How does a helical binder hold on to a surface that is part oily and part charged? The target, a DUF4362 domain-containing protein from Bacillaceae, offers strands where leucine, isoleucine and tyrosine lie among aspartates and arginine, bordered by loops rich in basic residues. A binder must cover the nonpolar patches while finding partners for the polar groups it buries.

Target sequence: MKRKLMMGMNGFILCLGLAACNGTHKSNSAQTLPEYKPAVDDVIDTHGEVKNKSKFLTFLDHVKKGEPDQVRVVHYTTEGDPILHDLHYNGKEIYSTVDTRRDNFGDKKIYATICKTIVVTESNYVLTSCKDSTHDTSILTK

Starting design, a 77-residue minibinder: QALLDFRFVEEAFEKAGDPETIQAFMTFSAVLRNGKPSLDPESREILREGVKKENFKSFMKEYYPEYYEELLALLEQ

In silico complex, binder last:
């Protein structure tokens, strides 16, 4: 169960529901994104070198079996900026967000889509049959 | 924590149905779980358009009013 509250990180979501967060926020854009610190279960992709790949492979296996699961893949740019790719499989579809707001050299967008499955090619793992039909999204190299 | 955010999106998807409304819900979910600054320009536009949608607005006000108030506060920044 994801409600684990094993650290104060869940307090971040709870903070959204608390008026205190509103009272302490400042309206200056550069100060509002906290530095990302990888979690122990994150899949870390550093220019194609992947740590904790077994967590992704477990996710892939659960998708094949129709079992709900989730995984975060953190892609580090050559400048060391983290891109957060979240995948959530609910037993039917894969919810995908790519949060690029910490990539100082990128467009700083959140890309959101819902896809049917993951295809394993010769070279990579790819989200396919996405409701945003213009692009397949590569997740990781093999 | 991340499961709660995606459950919110799943419920909204079942009720709302259209692609722009779903994109708004998923964008807001990512904002909630990954840090909510002042909104980046693209997220602000997606969410500004989202709150104009009656199905988005009605769902948020009825089922997730605290999140809806938080969203409106972010848009006013």
């Amino acid at each position: 169960m994801k409600r684990k509250l094993m650290m104060g990180m869940n307090g971040f979501i709870l903070c959204l529901g608390l008026a205190a967060c509103n009272g302490t926020h400042k309206s200056n854009s550069a100060q509002t994104l906290p530095e990302y610190k990888p979690a122990v279960d994150d899949v870390i992709d550093t220019h194609g070198e992947v740590k904790n790949k077994s967590k992704f492979l477990t996710f892939l296996d659960h998708v094949k079996k129709g079992e709900p699961d989730q995984v975060r893949v953190v892609h580090y740019t050559t400048e060391g900026d983290p891109i957060l790719h979240d995948l959530h499989y609910n037993g039917k579809e894969i919810y995908s967000t790519v949060d690029t707001r910490r990539d100082n050299f990128g467009d700083k967008k959140i890309y959101a889509t819902i896809c049917k499955t993951i295809v394993v090619t010769e070279s990579n793992y790819v989200l396919t049959s996405c409701k945003d039909s213009t692009h397949d999204t590569s997740i990781l190299t093999k | 924590q991340a499961l709660l955010d995606f459950r919110f999106v799943e419920e909204a998807f079942e009720k709302a149905g259209d692609p722009e409304t779903i994109q708004a819900f998923m964008t807001f979910s990512a904002v909630l779980r990954n840090g909510k600054p002042s909104l980046d320009p693209e997220s602000r536009e997606i969410l500004r358009e989202g709150v104009k949608k009656e199905n988005f607005k009605s769902f948020m006000k009825e089922y997730y009013p605290e999140y809806y108030e938080e969203l409106l506060a972010l848009l006013e920044q």

Every verdict on binding here rests on assessing predicted structures, so structures and outcomes alike are computed, not measured. Edits are always to the binder, and each mutant is compared with the working design, the best so far.

## Mutant 1

Problem: Are E42A and Y67R predicted to improve on the working design?

Solution: No, the two are roughly equal. In the binder's third helix, Glu42 forms a salt bridge with the target's Lys109, whereas alanine only packs against it. The binder's Gly35 also loses its backbone hydrogen bond to the target's Arg101, and position 67 makes no lasting contact either way. Neither lost bond seems essential.

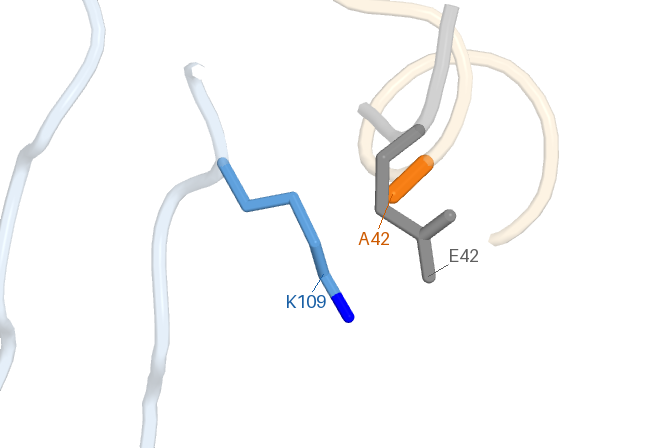
E42A beside the target's Lys109, with the old side chain gray, the new one orange and target residues blue. In every panel, a dashed line is a polar contact in that particular model; some don't hold up in repeat predictions, and the text doesn't count them.

## Mutant 2

Problem: How do Q1T and L32I affect predicted recognition of the target?

Solution: It looks essentially the same. Neither the binder's first residue nor position 32, in its second helix, holds the target steadily before or after. Isoleucine also preserves leucine's size and nonpolar character.

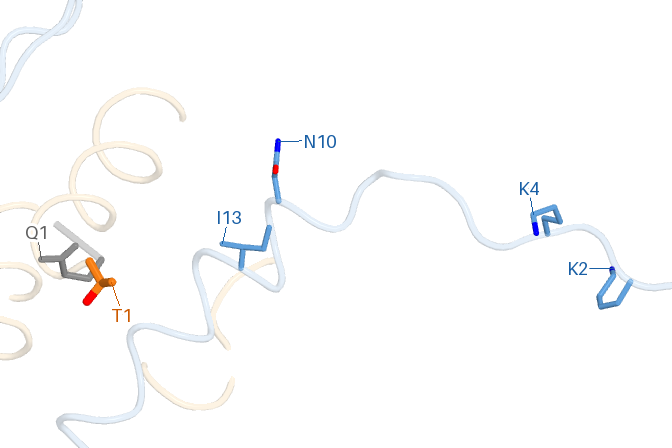
Q1T with the target's Lys2, Lys4, Asn10 and Ile13.

## Mutant 3

Problem: Is the G35N, D40S mutant predicted to be the better binder?

Solution: No, it is predicted worse. Both original loop residues meet the target's Arg101, Gly35 through its backbone and Asp40 by packing. The mutant has no reliable placement on the target. Glycine may allow a turn that other residues make less easily, but the edits are not tested separately.

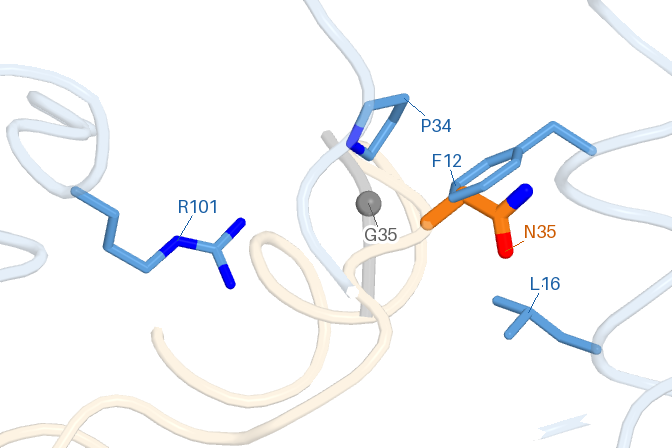
G35N laid onto the earlier design's pose, with the target's Phe12, Leu16, Pro34 and Arg101.

## Mutant 4

Problem: Do L3Y and L32F promise an improvement?

Solution: No, the prediction is a step backward. The binder's Leu3 only grazes the target's Gln70, Leu32 has no steady contact, and the mutant's position is uncertain. Those contacts do not explain the loss, though two bulky rings might disturb the binder's own packing.

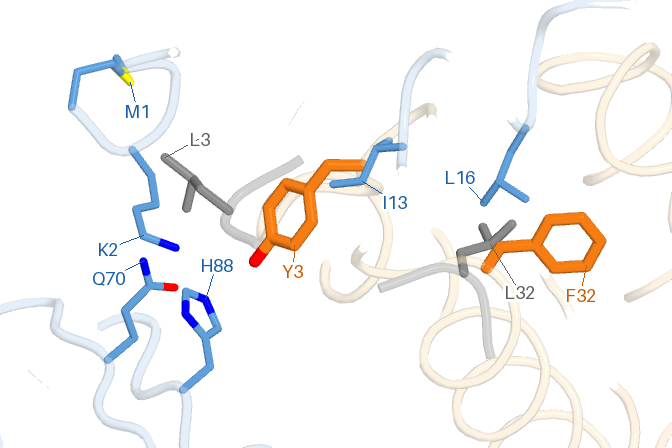
L3Y and L32F laid onto the earlier design's pose, with target residues including Gln70 and His88.

## Mutant 5

Problem: What do V31F and S38N do to predicted recognition?

Solution: It is about unchanged. Like valine, the binder's Phe31 merely brushes the target's Arg101 and Ile110, so the larger side chain adds little. Asn38, in the binder's loop, gains a faint touch on the target's Gln31, while the binder's Asp40 stops packing against Arg101.

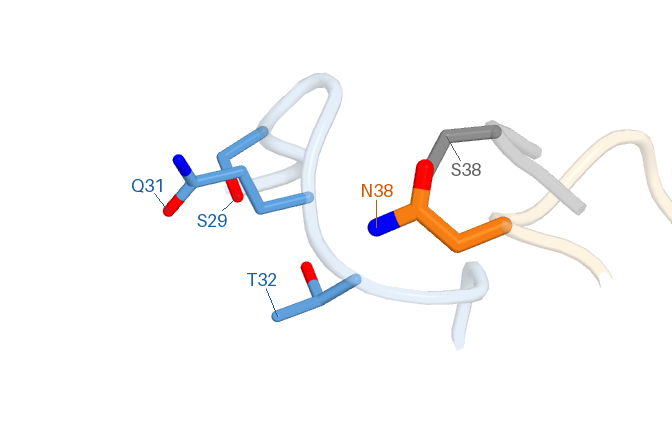
S38N with the target's Ser29, Gln31 and Thr32.

## Mutant 6

Problem: Should we expect a better binder from M26Q and L32N?

Solution: No, a worse one is predicted. From the binder's second helix, Met26 lies across the target's Tyr95, Thr97, Ala112, Thr113 and Ile114. With the edits, no dependable pose emerges. A polar amide probably suits this largely nonpolar patch poorly, although replacing the binder's Leu32 with asparagine could also unsettle its fold.

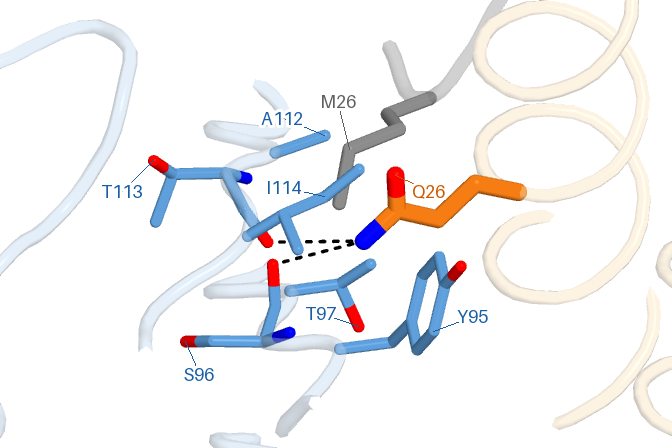
M26Q with the target's Tyr95, Ser96, Thr97, Ala112, Thr113 and Ile114.

## Mutant 7

Problem: Are N34I and E70Y predicted to improve the working design?

Solution: No, they set it back. At the end of the binder's second helix, Asn34 hydrogen-bonds to the target's Arg72 and Asp99, packs against Leu84 and makes a backbone hydrogen bond to Arg102. Isoleucine's side chain cannot form hydrogen bonds, and the mutant cannot be placed with confidence. The binder's Glu70 has no steady target contact, making N34I the likelier cause.

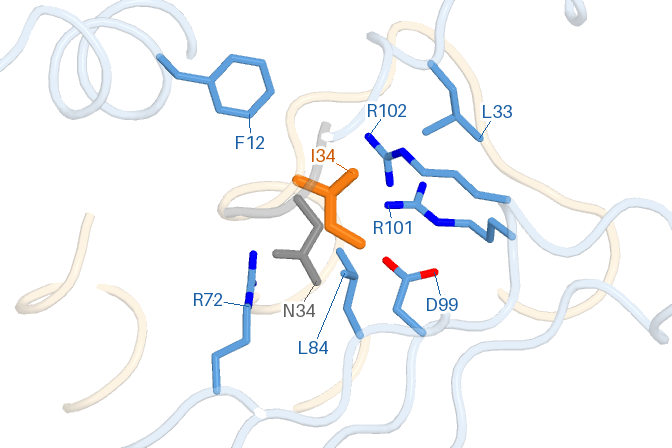
N34I laid onto the earlier design's pose, with target residues including Arg72, Leu84, Asp99 and Arg102.

## Mutant 8

Problem: How does predicted recognition respond to E10M and I22A?

Solution: It suffers greatly, and no clear pose remains. In the binder's first helix, Glu10 hydrogen-bonds to the target's His88 and rests on Tyr95. Methionine is a poor substitute for that hydrogen-bond acceptor. The binder's Ile22 only skims the target's Ile114, but shrinking it could loosen the helical bundle.

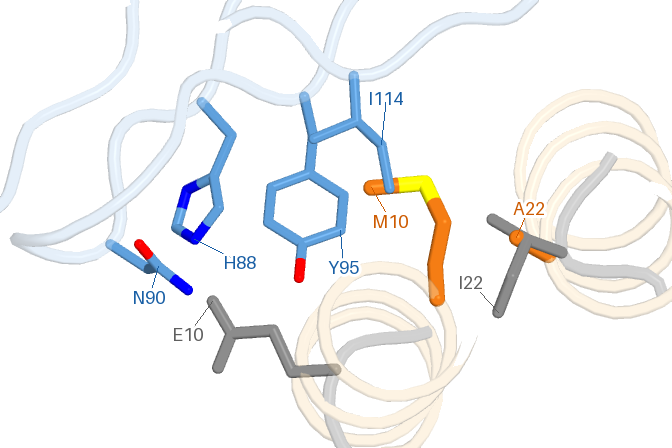
E10M and I22A laid onto the earlier design's pose, with the target's His88, Asn90, Tyr95 and Ile114.

## Mutant 9

Problem: Is the E10Q, V31K mutant predicted to bind better?

Solution: No, it is predicted worse, with an unresolved placement. Glutamine keeps the shape of the binder's Glu10 but removes its charge beside the target's His88. Lys31 brings a positive charge to a position bordering the target's Arg101. Either change could be responsible.

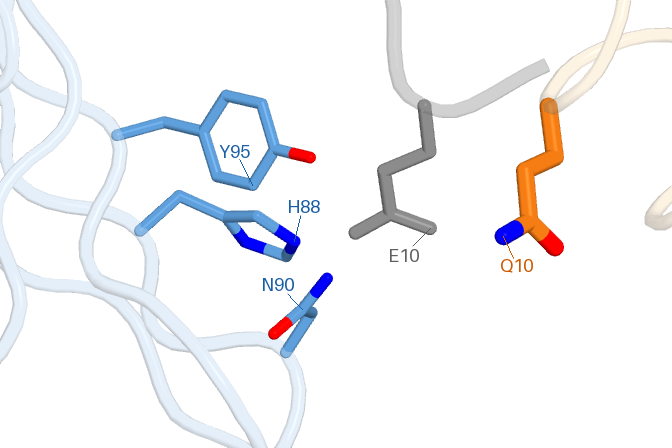
E10Q laid onto the earlier design's pose, with the target's His88, Asn90 and Tyr95.

## Mutant 10

Problem: Do F13Y and S43N make a predicted improvement?

Solution: Yes, a large one, and this mutant becomes the working design. The binder's Ser43 scarcely reaches the target's Ile110, but the longer Asn43 hydrogen-bonds to the backbone of Lys108 and Ile110 and packs against Lys109 and Ile110. Tyr13 gives up phenylalanine's packing on the target's Ile114 for light touches on Glu93 and Tyr95.

Elsewhere in the binder, Gln23 now packs against the target's Ala112 and bonds to its backbone, Thr27 meets the target's Ile110, and Asp40 leaves the target's Arg101. Pairing amides with exposed backbone plausibly explains the gain, though neither edit can be credited alone.

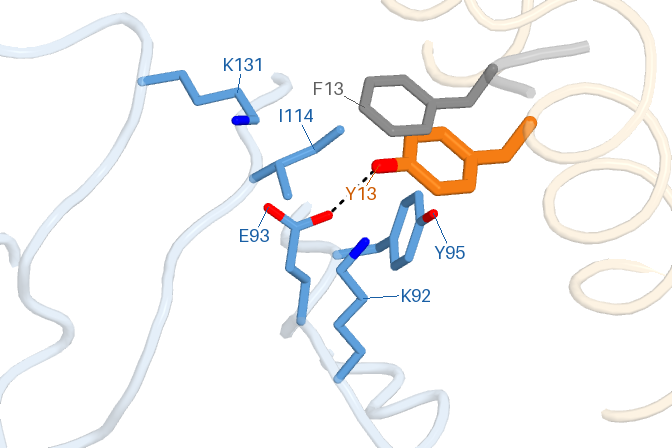
F13Y with the target's Lys92, Glu93, Tyr95, Ile114 and Lys131.

## Mutant 11

Problem: What effect do E10R and N34V have on predicted recognition?

Solution: It falls sharply, leaving no credible pose. The binder's Glu10 still bonds to the target's His88 in the working design, now packing against Asn90, and arginine reverses its charge. Valine removes the amide that links the binder's Asn34 to the target's Arg72 and Asp99. Both polar anchors are probably disrupted.

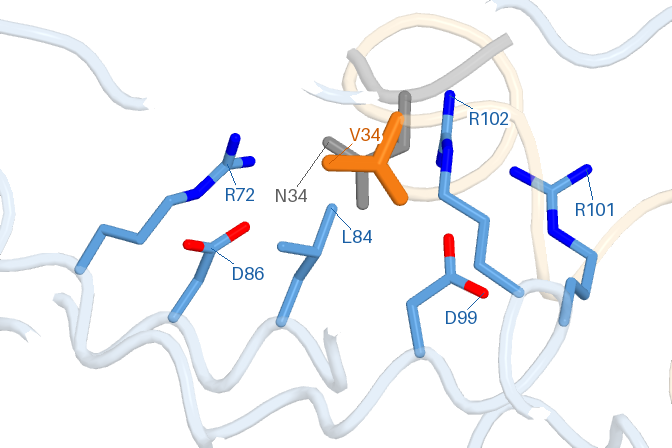
N34V laid onto the earlier design's pose, with target residues including Arg72, Leu84, Asp99 and Arg102.

## Mutant 12

Problem: Is the E10L, G35Y mutant expected to be the better binder?

Solution: No, it is predicted far worse and finds no settled position. Leucine offers the target's His88 no hydrogen bond, while tyrosine puts a large ring in the binder's loop where glycine meets the target's Arg101. Lost bonding and a strained turn are both plausible.

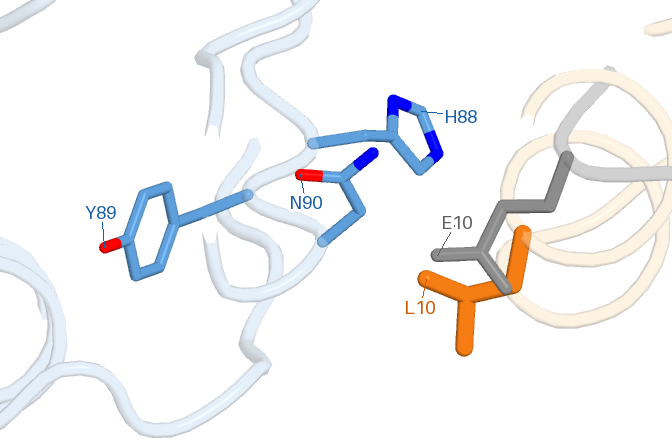
E10L with the target's His88, Tyr89 and Asn90.

## Mutant 13

Problem: Are M26H and E42P predicted to advance the working design?

Solution: No, they are a long step backward, and the pose is uncertain. A rigid, polar histidine probably cannot follow the target's surface from Tyr95 to Ile114 as the binder's flexible Met26 does. The binder's Glu42 packs against the target's Lys109, near the like-charged Asp107. Alanine was tolerated there, but proline may distort the helix.

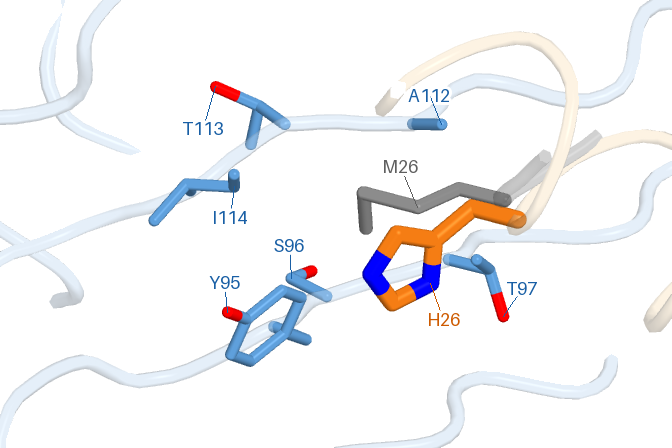
M26H laid onto the earlier design's pose, with target residues including Tyr95, Thr97, Ala112 and Ile114.

## Mutant 14

Problem: How does predicted recognition fare with F6L and A30L?

Solution: It suffers badly, and the binder adopts a different pose. Its Phe6 packs against the target's Asp86, His88 and Tyr95, whereas Leu6 meets Asn90. The binder's Ala30 sits on the target's Ile110, but Leu30 ends up at Gln70. Losing a flat ring, crowding a tight spot, or both may displace it.

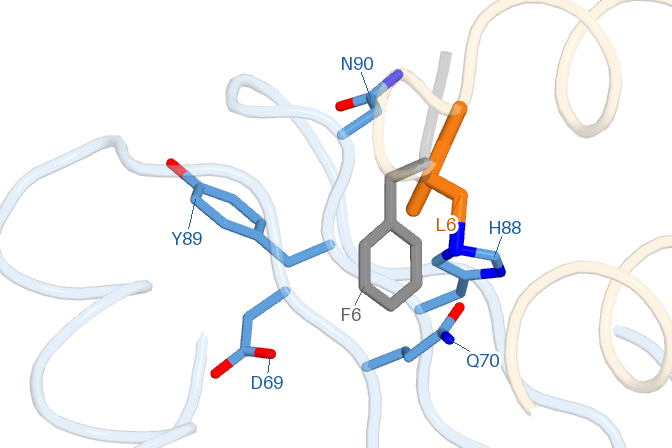
F6L with the old binder laid onto the new pose, and target residues including Gln70, His88 and Asn90.

## Mutant 15

Problem: Do T27V and S38N give a better predicted binder?

Solution: Yes, and this mutant becomes the working design. The binder's Thr27 packs against the target's Ile110, while Val27 only brushes Ile110 and Ala112. Ser38 grazes the target's Gln31, and Asn38 extends that light contact to Thr32, Leu33, Arg101 and Lys108.

As the pose shifts, the binder's Pro37 gains a backbone hydrogen bond to the target's Arg101, and its Asp40 moves from Lys108 to Lys109. The binder's Gln23 loses its packing on Ala112, and its Asn43 loses the bond to Lys108. S38N made no clear difference alongside V31F, so the gain may come from T27V or depend on the combination and earlier edits.

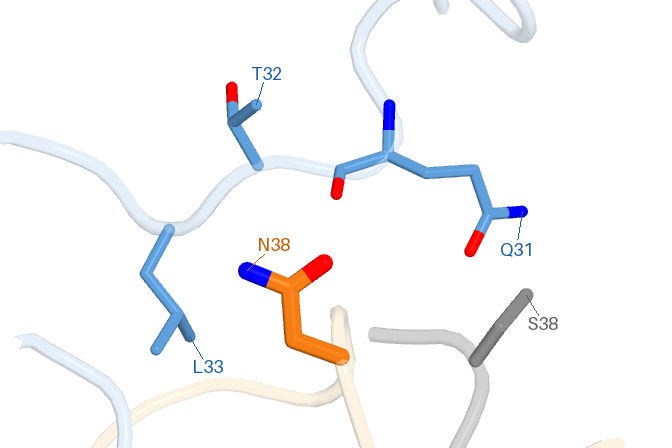
S38N with the old binder laid onto the new pose, and the target's Gln31, Thr32 and Leu33.

## Mutant 16

Problem: Are A30V and N34D a predicted improvement?

Solution: No, a step backward. Val30 broadens alanine's packing from the target's Ile110 to Thr97 and Asp99, and the binder's Val27 now packs on Ile110. Asp34, however, loses asparagine's contacts and sits near the target's like-charged Asp99. The pose shifts, and the binder's Arg33 loses its packing on the target's Asp86 and its hydrogen bond to Thr97. Repulsion and lost bonds probably outweigh the added packing.

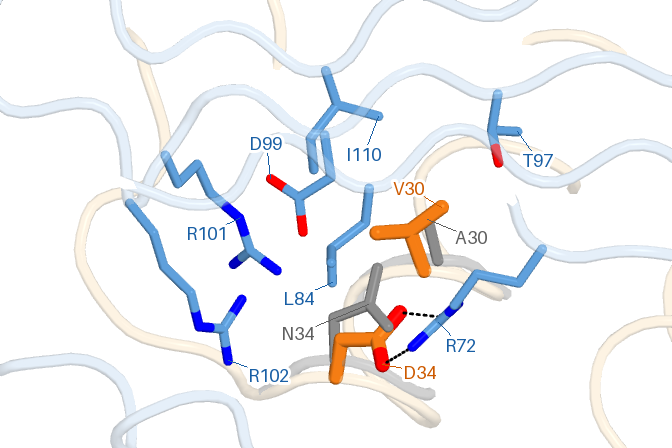
N34D and A30V with target residues including Arg72, Thr97, Asp99 and Ile110.

## What this target wants

The best design is mutant 15, carrying F13Y, T27V, S38N and S43N. It is predicted to bind far better than the start, with a confidently modelled interface.

Final design: QALLDFRFVEEAYEKAGDPETIQAFMVFSAVLRNGKPNLDPENREILREGVKKENFKSFMKEYYPEYYEELLALLEQ

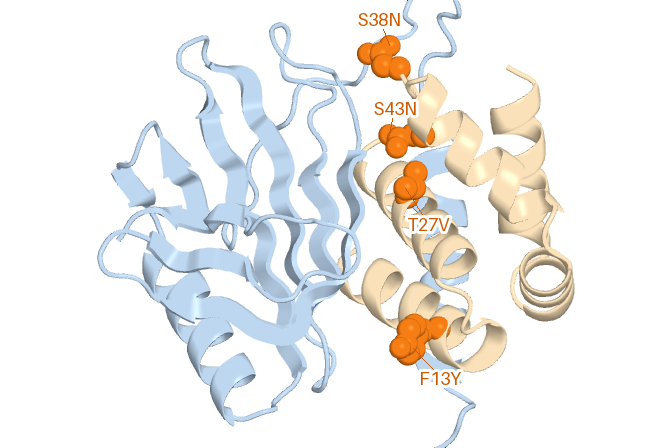
The whole final complex, with the target pale blue, the binder pale orange and side chains that differ from the start as orange spheres.

The predictions favor a flexible nonpolar side chain at binder position 26, spanning the target's Tyr95 to Ile114 patch, with Phe6 against His88, Val9 against Tyr95 and a small Ala30 against Ile110. Around these they favor matched polar groups: the binder's Arg33 for the target's Asp86 and Thr97, a neutral Asn34 for Arg72 and Asp99, and the amides of Gln23 and Asn43 for the backbone of Ala112 and Ile110.

They also favor keeping the binder's Gly35 and Pro37 beside the target's Arg101. The binder's Glu10 looks worth retaining, since every mutant replacing it fares worse, although it is not among the final design's main contacts.

Because edits come in pairs, the cautions are inferences. The predictions argue against polar replacements at 26, nonpolar or acidic ones at 34, added bulk at 30 or 35, and proline at 42.